# Worked Problems: A Two-Helix Binder on a Nucleoid-Associated Protein

## The starting design and how it sits

The target is a nucleoid-associated protein from Candidatus Shapirobacteria, possibly one domain of it. The structures and the outcomes below alike come from a model's calculations; nothing here is measured.

Target sequence: MFDKAKAGLQFMKIKKAVESESVEVEDSGVRVIISGFVGMGISEPKVKLLSVNGVENKVLLDTLNKALKKSLEVSAKKLKDMSGELQGMAGM

Starting binder sequence: SALLRFKIRLNRHMAKPAFKTAMNKAGREKGYSPELTRRVIRVATRAMRLLSEKYERIIEEAQ

Predicted complex (target, then binder):
């Protein structure tokens, strides 16, 4: 019981810290700000800002978010398919 | 917590090819130039890598 409560508090601490993080990168006139979060079974980053040559572009922002989400869905599916292997490897 | 650490590390290494494919397809469909799409992919990929590095440090410090 005590170990489960401590593990749960650590998980929530890590989840909160991850969801509070953001990164800003700019190169060749493209600037993005991306934050992280841990959703149900998958991390889904959220691009908060995308600008091209100083002009925010909502269409491209939404496009980028959808493409990132798709890539994470692929990763989550691979993780799900590998979950039995991961348990086996952890048990070795 | 170990599964969360694995998901974070896996996402950094596993998502990139699928991301590039999805972004290039969507960029073409919306009429954006390949050069603009490539720049967006490059910037976003770098940002995701930096974000993942922050995740790794958070996990280490929480131990």
């Amino acid at each position: 019981m005590f170990d489960k409560a401590k593990a749960g508090l650590q998980f929530m601490k890590i989840k909160k810290a991850v969801e509070s993080e953001s990164v800003e990168v700019e190169d060749s006139g493209v600037r993005v700000i991306i934050s992280g979060f841990v959703g149900m079974g998958i991390s889904e980053p959220k691009v908060k800002l995308l600008s091209v040559n100083g002009v925010e572009n909502k269409v491209l922002l939404d496009t980028l978010n959808k493409a990132l989400k798709k890539s994470l869905e692929v990763s989550a599916k691979k993780l799900k398919d590998m979950s039995g292997e991961l348990q086996g490897m952890a048990g070795m | 917590s170990a599964l969360l650490r694995f998901k974070i590390r896996l996402n950094r290494h596993m998502a990139k090819p699928a991301f590039k494919t999805a972004m290039n397809k969507a960029g073409r469909e919306k009429g954006y130039s390949p050069e603009l799409t490539r720049r967006v992919i490059r910037v976003a990929t770098r940002a995701m890598r930096l974000l993942s590095e922050k995740y790794e440090r958070i996990i280490e410090e929480a131990q």

The binder is a 63-residue minibinder with two helices. Helix 1 lies along the target's helices, where its Phe19 and Met23 meet the target's Leu64 and Ala67. Helix 2 crosses the target's strands: its Val43 sits among the target's Val25, Val30 and Val32. At the edges, charges pair up, with the binder's Arg42 and Arg46 facing the target's Asp27 and the binder's Lys54 facing the target's Glu21.

Each mutant below is built on the current lead, meaning the best design so far. Try to guess each outcome before reading on.

## Helix 1 against the target's helices, helix 2 against its strands

Mutant 1 combines M23L, in the middle of helix 1, with Y55A, late in helix 2. Does predicted binding change?

Result: M23L with Y55A is predicted to be neutral, and the starting design remains the current lead. Met23 touches the target's Thr63, Leu64 and Ala67, and Leu23 touches the same three. Tyr55 rests on the target's Val18, and so does the much smaller Ala55. A likely reason is that one nonpolar side chain replaces another at 23 with its contacts intact.

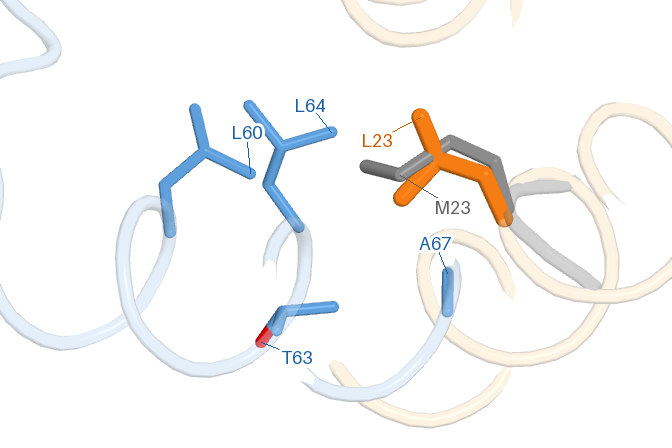
Close-up of M23L, with the old side chain in gray, the new one in orange and the target's Leu60, Thr63, Leu64 and Ala67 in blue. Each close-up shows one of several predicted models, with close polar atoms joined by dashes; the text goes by what most predictions agree on, which may be fewer bonds.

Mutant 2 pairs K7L, near the start of helix 1, with R39K, early in helix 2. What does removing one charge and swapping another do?

Result: the pair is predicted to be tolerated, but it brings no gain and is not kept. Lys7 has only marginal contact with the target's Gly41 and Ile42, while Leu7 settles on Val38. Arg39 hydrogen-bonds to the backbone of the target's Ser28; Lys39 loses that bond but still touches Ser28 and adds Val30. Small gains and losses may simply offset each other.

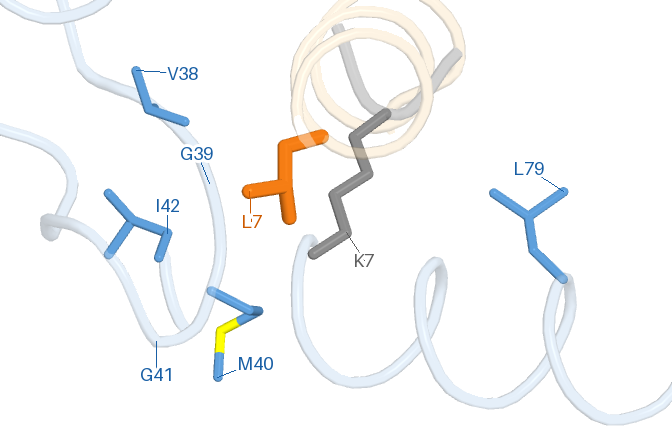
Close-up of K7L, with the target's Val38, Gly39, Met40, Gly41, Ile42 and Leu79 drawn.

Mutant 3 carries L10F in helix 1 and Y55F in helix 2. Does more aromatic surface at 10, and one hydroxyl fewer at 55, matter?

Result: the calculation neither favors nor disfavors this mutant, so the lead stands. Phe10 gains contact with the target's Lys78, Leu79 and Met82, where Leu10 has little. Elsewhere, however, the binder's Phe6 loses Leu79 and its Leu4 loses Ile14. Phe55 keeps Tyr55's contact with Val18, which suggests that the hydroxyl is not essential there.

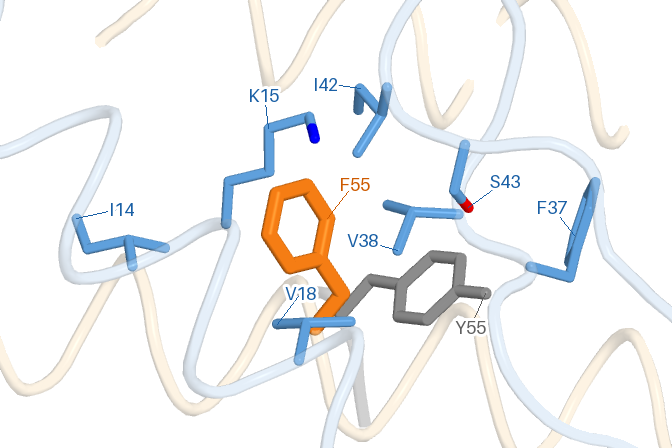
Close-up of Y55F, with the target's Ile14, Lys15, Val18, Phe37, Val38, Ile42 and Ser43 drawn.

Mutant 4 brings R42H and L50V, both in helix 2. Can histidine stand in for arginine beside an acidic residue?

Result: R42H with L50V is predicted to be harmless, though no better than the lead, which is unchanged. Arg42 forms a salt bridge with the target's Asp27 and a hydrogen bond to Ser28. His42 keeps only a hydrogen bond, to Asp27. Val50 holds the same contact with the target's Val23 as Leu50. The remaining polar contact at 42 may be enough to limit the loss.

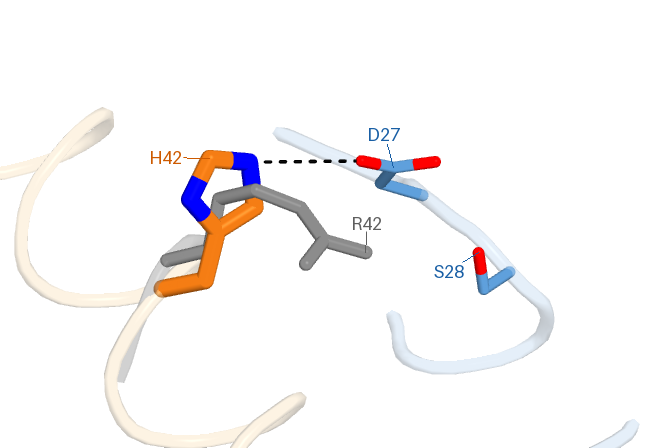
Close-up of R42H, with the target's Asp27 and Ser28 drawn.

## The middle of helix 1 and the far end of helix 2

Mutant 5 joins F19I, in the middle of helix 1, to A62L, near the end of helix 2. Is a smaller side chain at one site and a larger one at the other an improvement?

Result: this mutant is predicted to be beneficial, and both mutations are carried forward in a new current lead. Phe19 touches the target's Leu64, Ala67 and Leu68; Ile19 keeps the two leucines. Leu62 retains the backbone hydrogen bond to Gln10 and the contact with Ile14, and adds Lys13. Extra nonpolar surface at 62 may help, but the pair arrives together, so the gain cannot be assigned to either one.

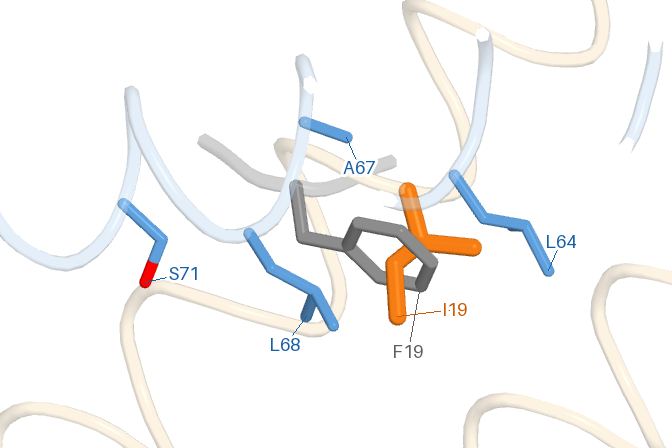
Close-up of F19I, with the target's Leu64, Ala67, Leu68 and Ser71 drawn.

Mutant 6 makes A26L, late in helix 1, and L50K, in helix 2. Does filling space at 26 pay?

Result: A26L with L50K is predicted to be neutral and is set aside. Ala26 just reaches the target's Thr63, whereas Leu26 packs against Val59, Leu60 and Thr63. Lys50 still touches Val23, as Leu50 does. The contacts do not explain why the added packing brings no benefit.

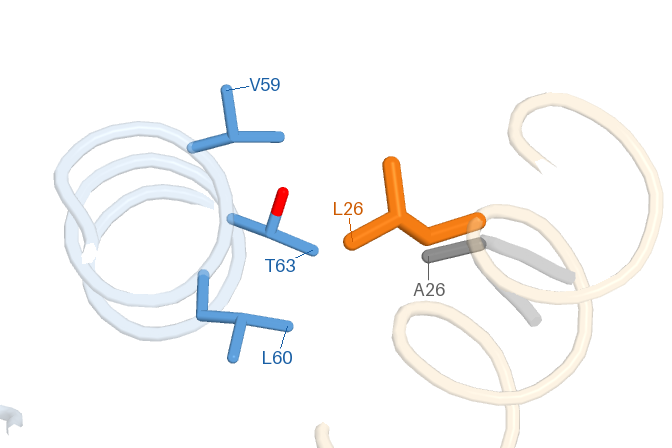
Close-up of A26L, with the target's Val59, Leu60 and Thr63 drawn.

Mutant 7 places two tyrosines in helix 1: N11Y and A18Y. What do the larger aromatics do?

Result: the two tyrosines are predicted to be tolerated, with no change of lead. Asn11 hydrogen-bonds to the target's Ser71 and touches Leu72; Tyr11 keeps only Leu72. Tyr18 trades Ala18's contact with Ala67 for Lys70 and Val74, and keeps Ser71. New aromatic contact may be making up for the lost hydrogen bonds.

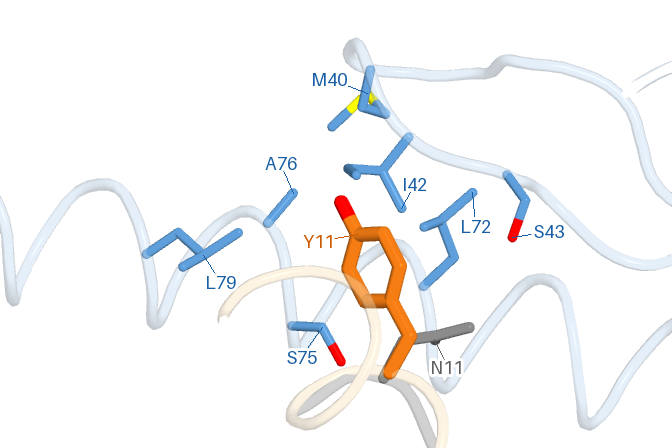
Close-up of N11Y, with the target's Met40, Ile42, Ser43, Leu72, Ser75, Ala76 and Leu79 drawn.

Mutant 8 trims the end of helix 2 with I59V and L62A. Is the bulk there needed?

Result: I59V with L62A is predicted to be harmless, and the lead keeps Ile59 and Leu62. Val59 all but loses Ile59's contact with the target's Ile14. Ala62 gives up Lys13 but keeps Ile14 and the backbone hydrogen bond to Gln10. The result hints that Leu62 is not decisive, though I59V changes at the same time.

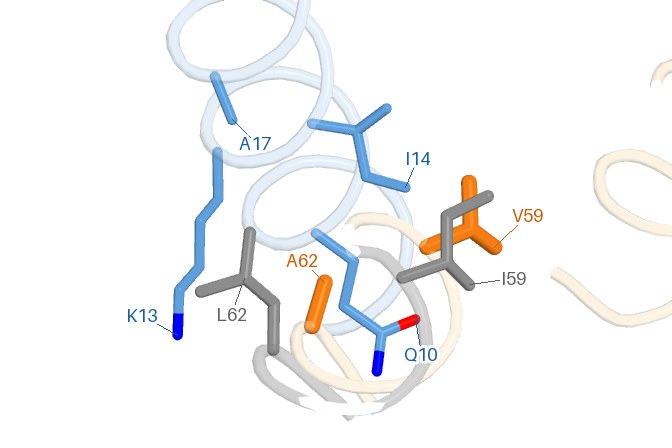
Close-up of L62A and I59V, with the target's Gln10, Lys13, Ile14 and Ala17 drawn.

Mutant 9 tests Y32F, in the loop between the helices, and L62Y. Does an aromatic suit position 62?

Result: neither favored nor disfavored by the calculation, the mutant leaves the lead in place. Phe32 keeps Tyr32's contacts with the target's Val59 and Leu60. Tyr62 holds all of Leu62's contacts and also packs on Gln10. Preserved nonpolar contact at both sites is a plausible reason for the even outcome.

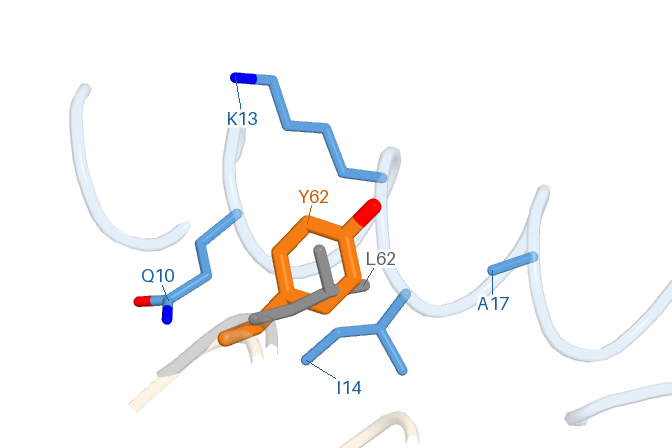
Close-up of L62Y, with the target's Gln10, Lys13, Ile14 and Ala17 drawn.

## The start of helix 1 and the strand-facing side of helix 2

Mutant 10 changes I8K and L10M, both near the start of helix 1. How does this stretch take a new charge and a more flexible side chain?

Result: I8K with L10M is predicted to be deleterious, and neither mutation is kept. Position 8 has no lasting contact with the target before or after. Leu10 touches the target's Ser75, Lys78 and Leu79, while Met10 holds only Lys78. Lost nonpolar contact with Leu79 may contribute, but the two mutations are not separated.

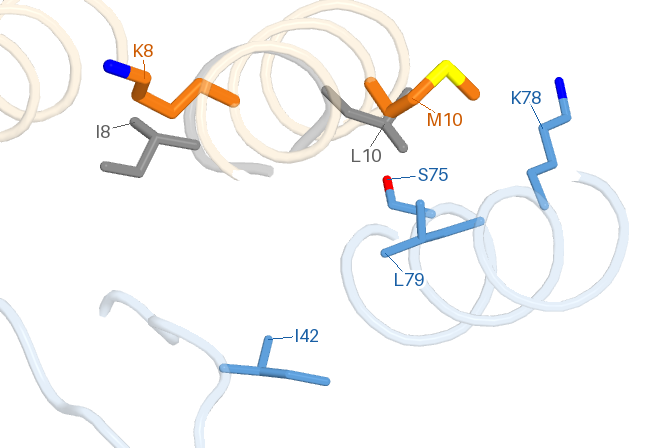
Close-up of L10M and I8K, with the target's Ile42, Ser75, Lys78 and Leu79 drawn.

Mutant 11 unites N11V in helix 1 with R46H in helix 2. Is the polar side chain at 11 required?

Result: the calculation sees no real difference, so the lead does not move. Val11 loses Asn11's hydrogen bonds to the target's Ser71 and has only loose contact with Ser71, Leu72 and Ser75. His46 rests on Val25 just as Arg46 does. The hydrogen bonds at 11 therefore seem to count for little in this prediction.

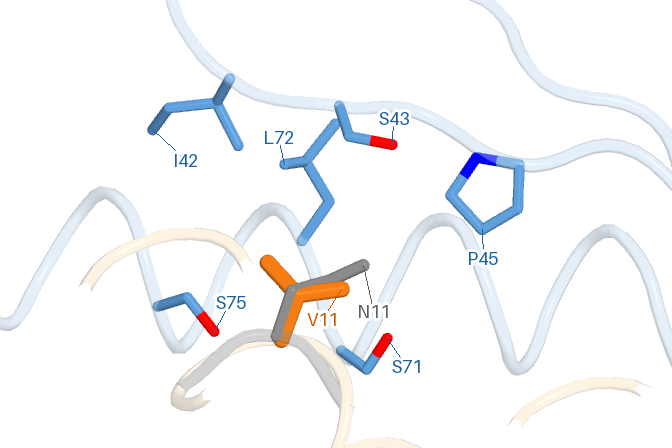
Close-up of N11V, with the target's Ile42, Ser43, Pro45, Ser71, Leu72 and Ser75 drawn.

Mutant 12 alters neighbors in helix 2: L50I and L51H. Can a polar ring replace leucine at 51?

Result: L50I with L51H is predicted to be tolerated, without displacing the lead. Ile50 keeps Val23. Leu51 spans the target's Glu21, Ser22, Val23, Ile34 and Ser35; His51 keeps Ile34, adds Pro45 and hydrogen-bonds to the backbone of Gly36. That new polar contact may offset the lost packing.

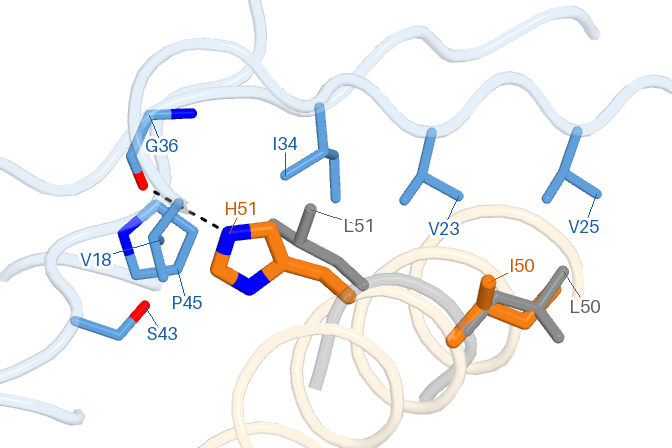
Close-up of L51H and L50I, with the target's Val18, Val23, Val25, Ile34, Gly36, Ser43 and Pro45 drawn.

Mutant 13 revisits two sites with N11D and R46A. What follows from adding a negative charge at 11 and removing a positive one at 46?

Result: N11D with R46A is predicted to be neutral, and the lead carries on as before. Asp11 swaps the hydrogen bonds to the target's Ser71 for one to Ser75 and still touches Leu72. Ala46 scarcely reaches Val25. One polar contact replacing another may explain the indifference at 11.

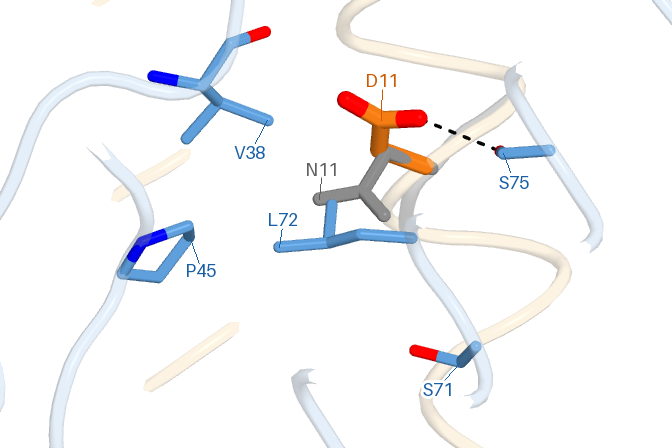
Close-up of N11D, with the target's Val38, Pro45, Ser71, Leu72 and Ser75 drawn.

Mutant 14 shortens two arginines in helix 2 to serine: R39S and R46S. Are these long, charged side chains needed?

Result: the double serine mutant is predicted to be harmless, yet it offers no reason to replace the lead. Ser39 loses the hydrogen bond to the backbone of the target's Ser28 and makes only slight contact with Ser28 and Val30. Ser46 is nearly clear of Val25. Both arginines may sit at a forgiving edge.

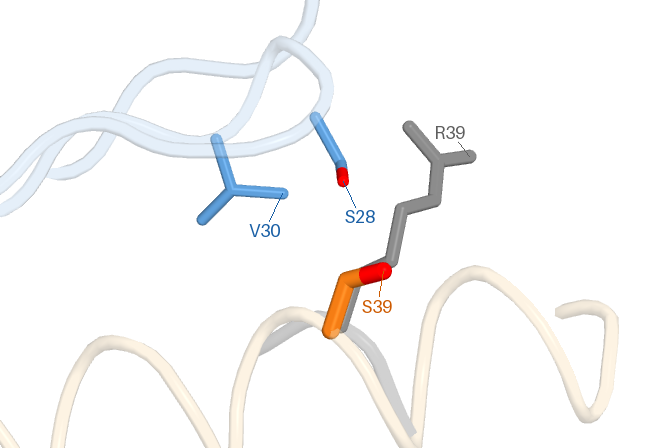
Close-up of R39S, with the target's Ser28 and Val30 drawn.

## Helix 1 along Val74 and Leu79, helix 2 beside Ile34

Mutant 15 introduces M14Q in helix 1 and M48I in helix 2. What happens when one methionine turns polar and the other becomes a branched nonpolar residue?

Result: M14Q with M48I is predicted to be advantageous, and both mutations join the current lead. Met14 touches the target's Val74; Gln14 keeps it and adds Ser75 and Lys78, polar neighbors that may suit its amide. Ile48 keeps Ile34 and Leu68 while exchanging Pro45 for Phe37. Asn11 also shifts, from Ser71 to a hydrogen bond with the backbone of Val38. Credit stays shared.

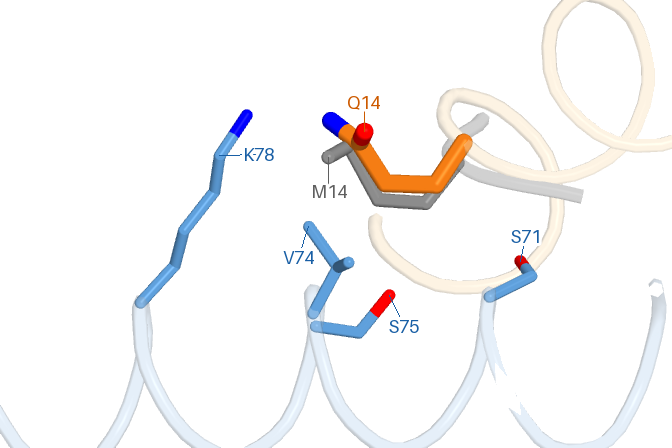
Close-up of M14Q, with the target's Ser71, Val74, Ser75 and Lys78 drawn.

Mutant 16 sets F6R and N11F in helix 1. Does a charge at 6 work alongside an aromatic at 11?

Result: F6R with N11F is predicted to be damaging, and the lead is retained. Arg6 still touches the target's Leu79 and Met82, as Phe6 does. Phe11 gains Pro45, Leu68 and Ser71, but gives up Asn11's hydrogen bond to the backbone of Val38. A charged side chain may suit the nonpolar pair at 6 poorly, although the mutant cannot show which mutation does the harm.

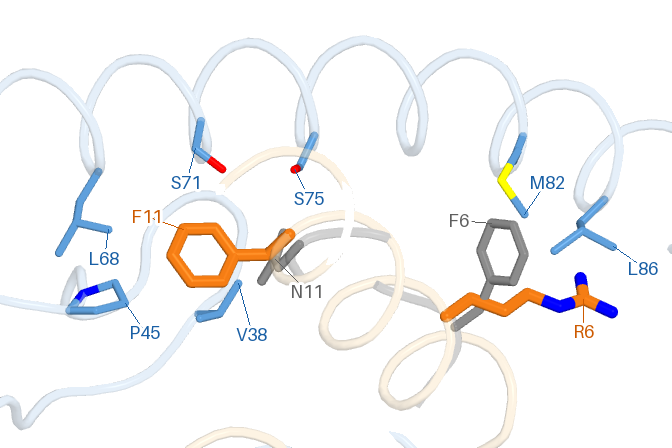
Close-up of N11F and F6R, with the target's Val38, Pro45, Leu68, Ser71, Ser75, Met82 and Leu86 drawn.

## The best design

The best design is mutant 15, which carries F19I, A62L, M14Q and M48I. It is predicted to be far better than the starting design.

Final binder sequence: SALLRFKIRLNRHQAKPAIKTAMNKAGREKGYSPELTRRVIRVATRAIRLLSEKYERIIEELQ

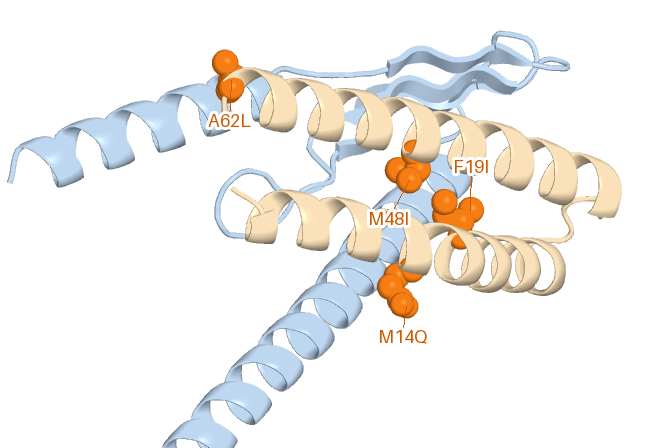
The whole final complex, with the target in pale blue, the binder in pale orange and the side chains that differ from the start as orange spheres.

## What this target wants from a binder

The predictions favor a nonpolar core on both helices. On helix 1, Ile19 and Met23 meet the target's Leu64, and leucine also serves at 23. On helix 2, Val43, Ala47 and Ile48 cover the target's valines and Ile34; of these, only 48 is tested, and its isoleucine arrives together with Gln14. Gln14 itself faces a mixed patch of Val74, Ser75 and Lys78, where a polar side chain that can still pack looks suitable.

Other positions are forgiving. Valine, isoleucine and lysine all pass at 50, phenylalanine and alanine at 55, and alanine and tyrosine at 62. Position 11 accepts tyrosine, valine and aspartate in the earlier lead. Arg39, Arg42 and Arg46 suit the target's Ser28 and Asp27, but substitutes are tolerated in the pairs tried, so no single polar contact there appears indispensable.

The predictions advise caution at the start of helix 1. The two harmful mutants each put a positive charge there, at 8 or 6, but each also changes a neighbor, at 10 or 11. Keeping Phe6, Ile8 and Leu10 nonpolar is the safer reading, not a proven rule.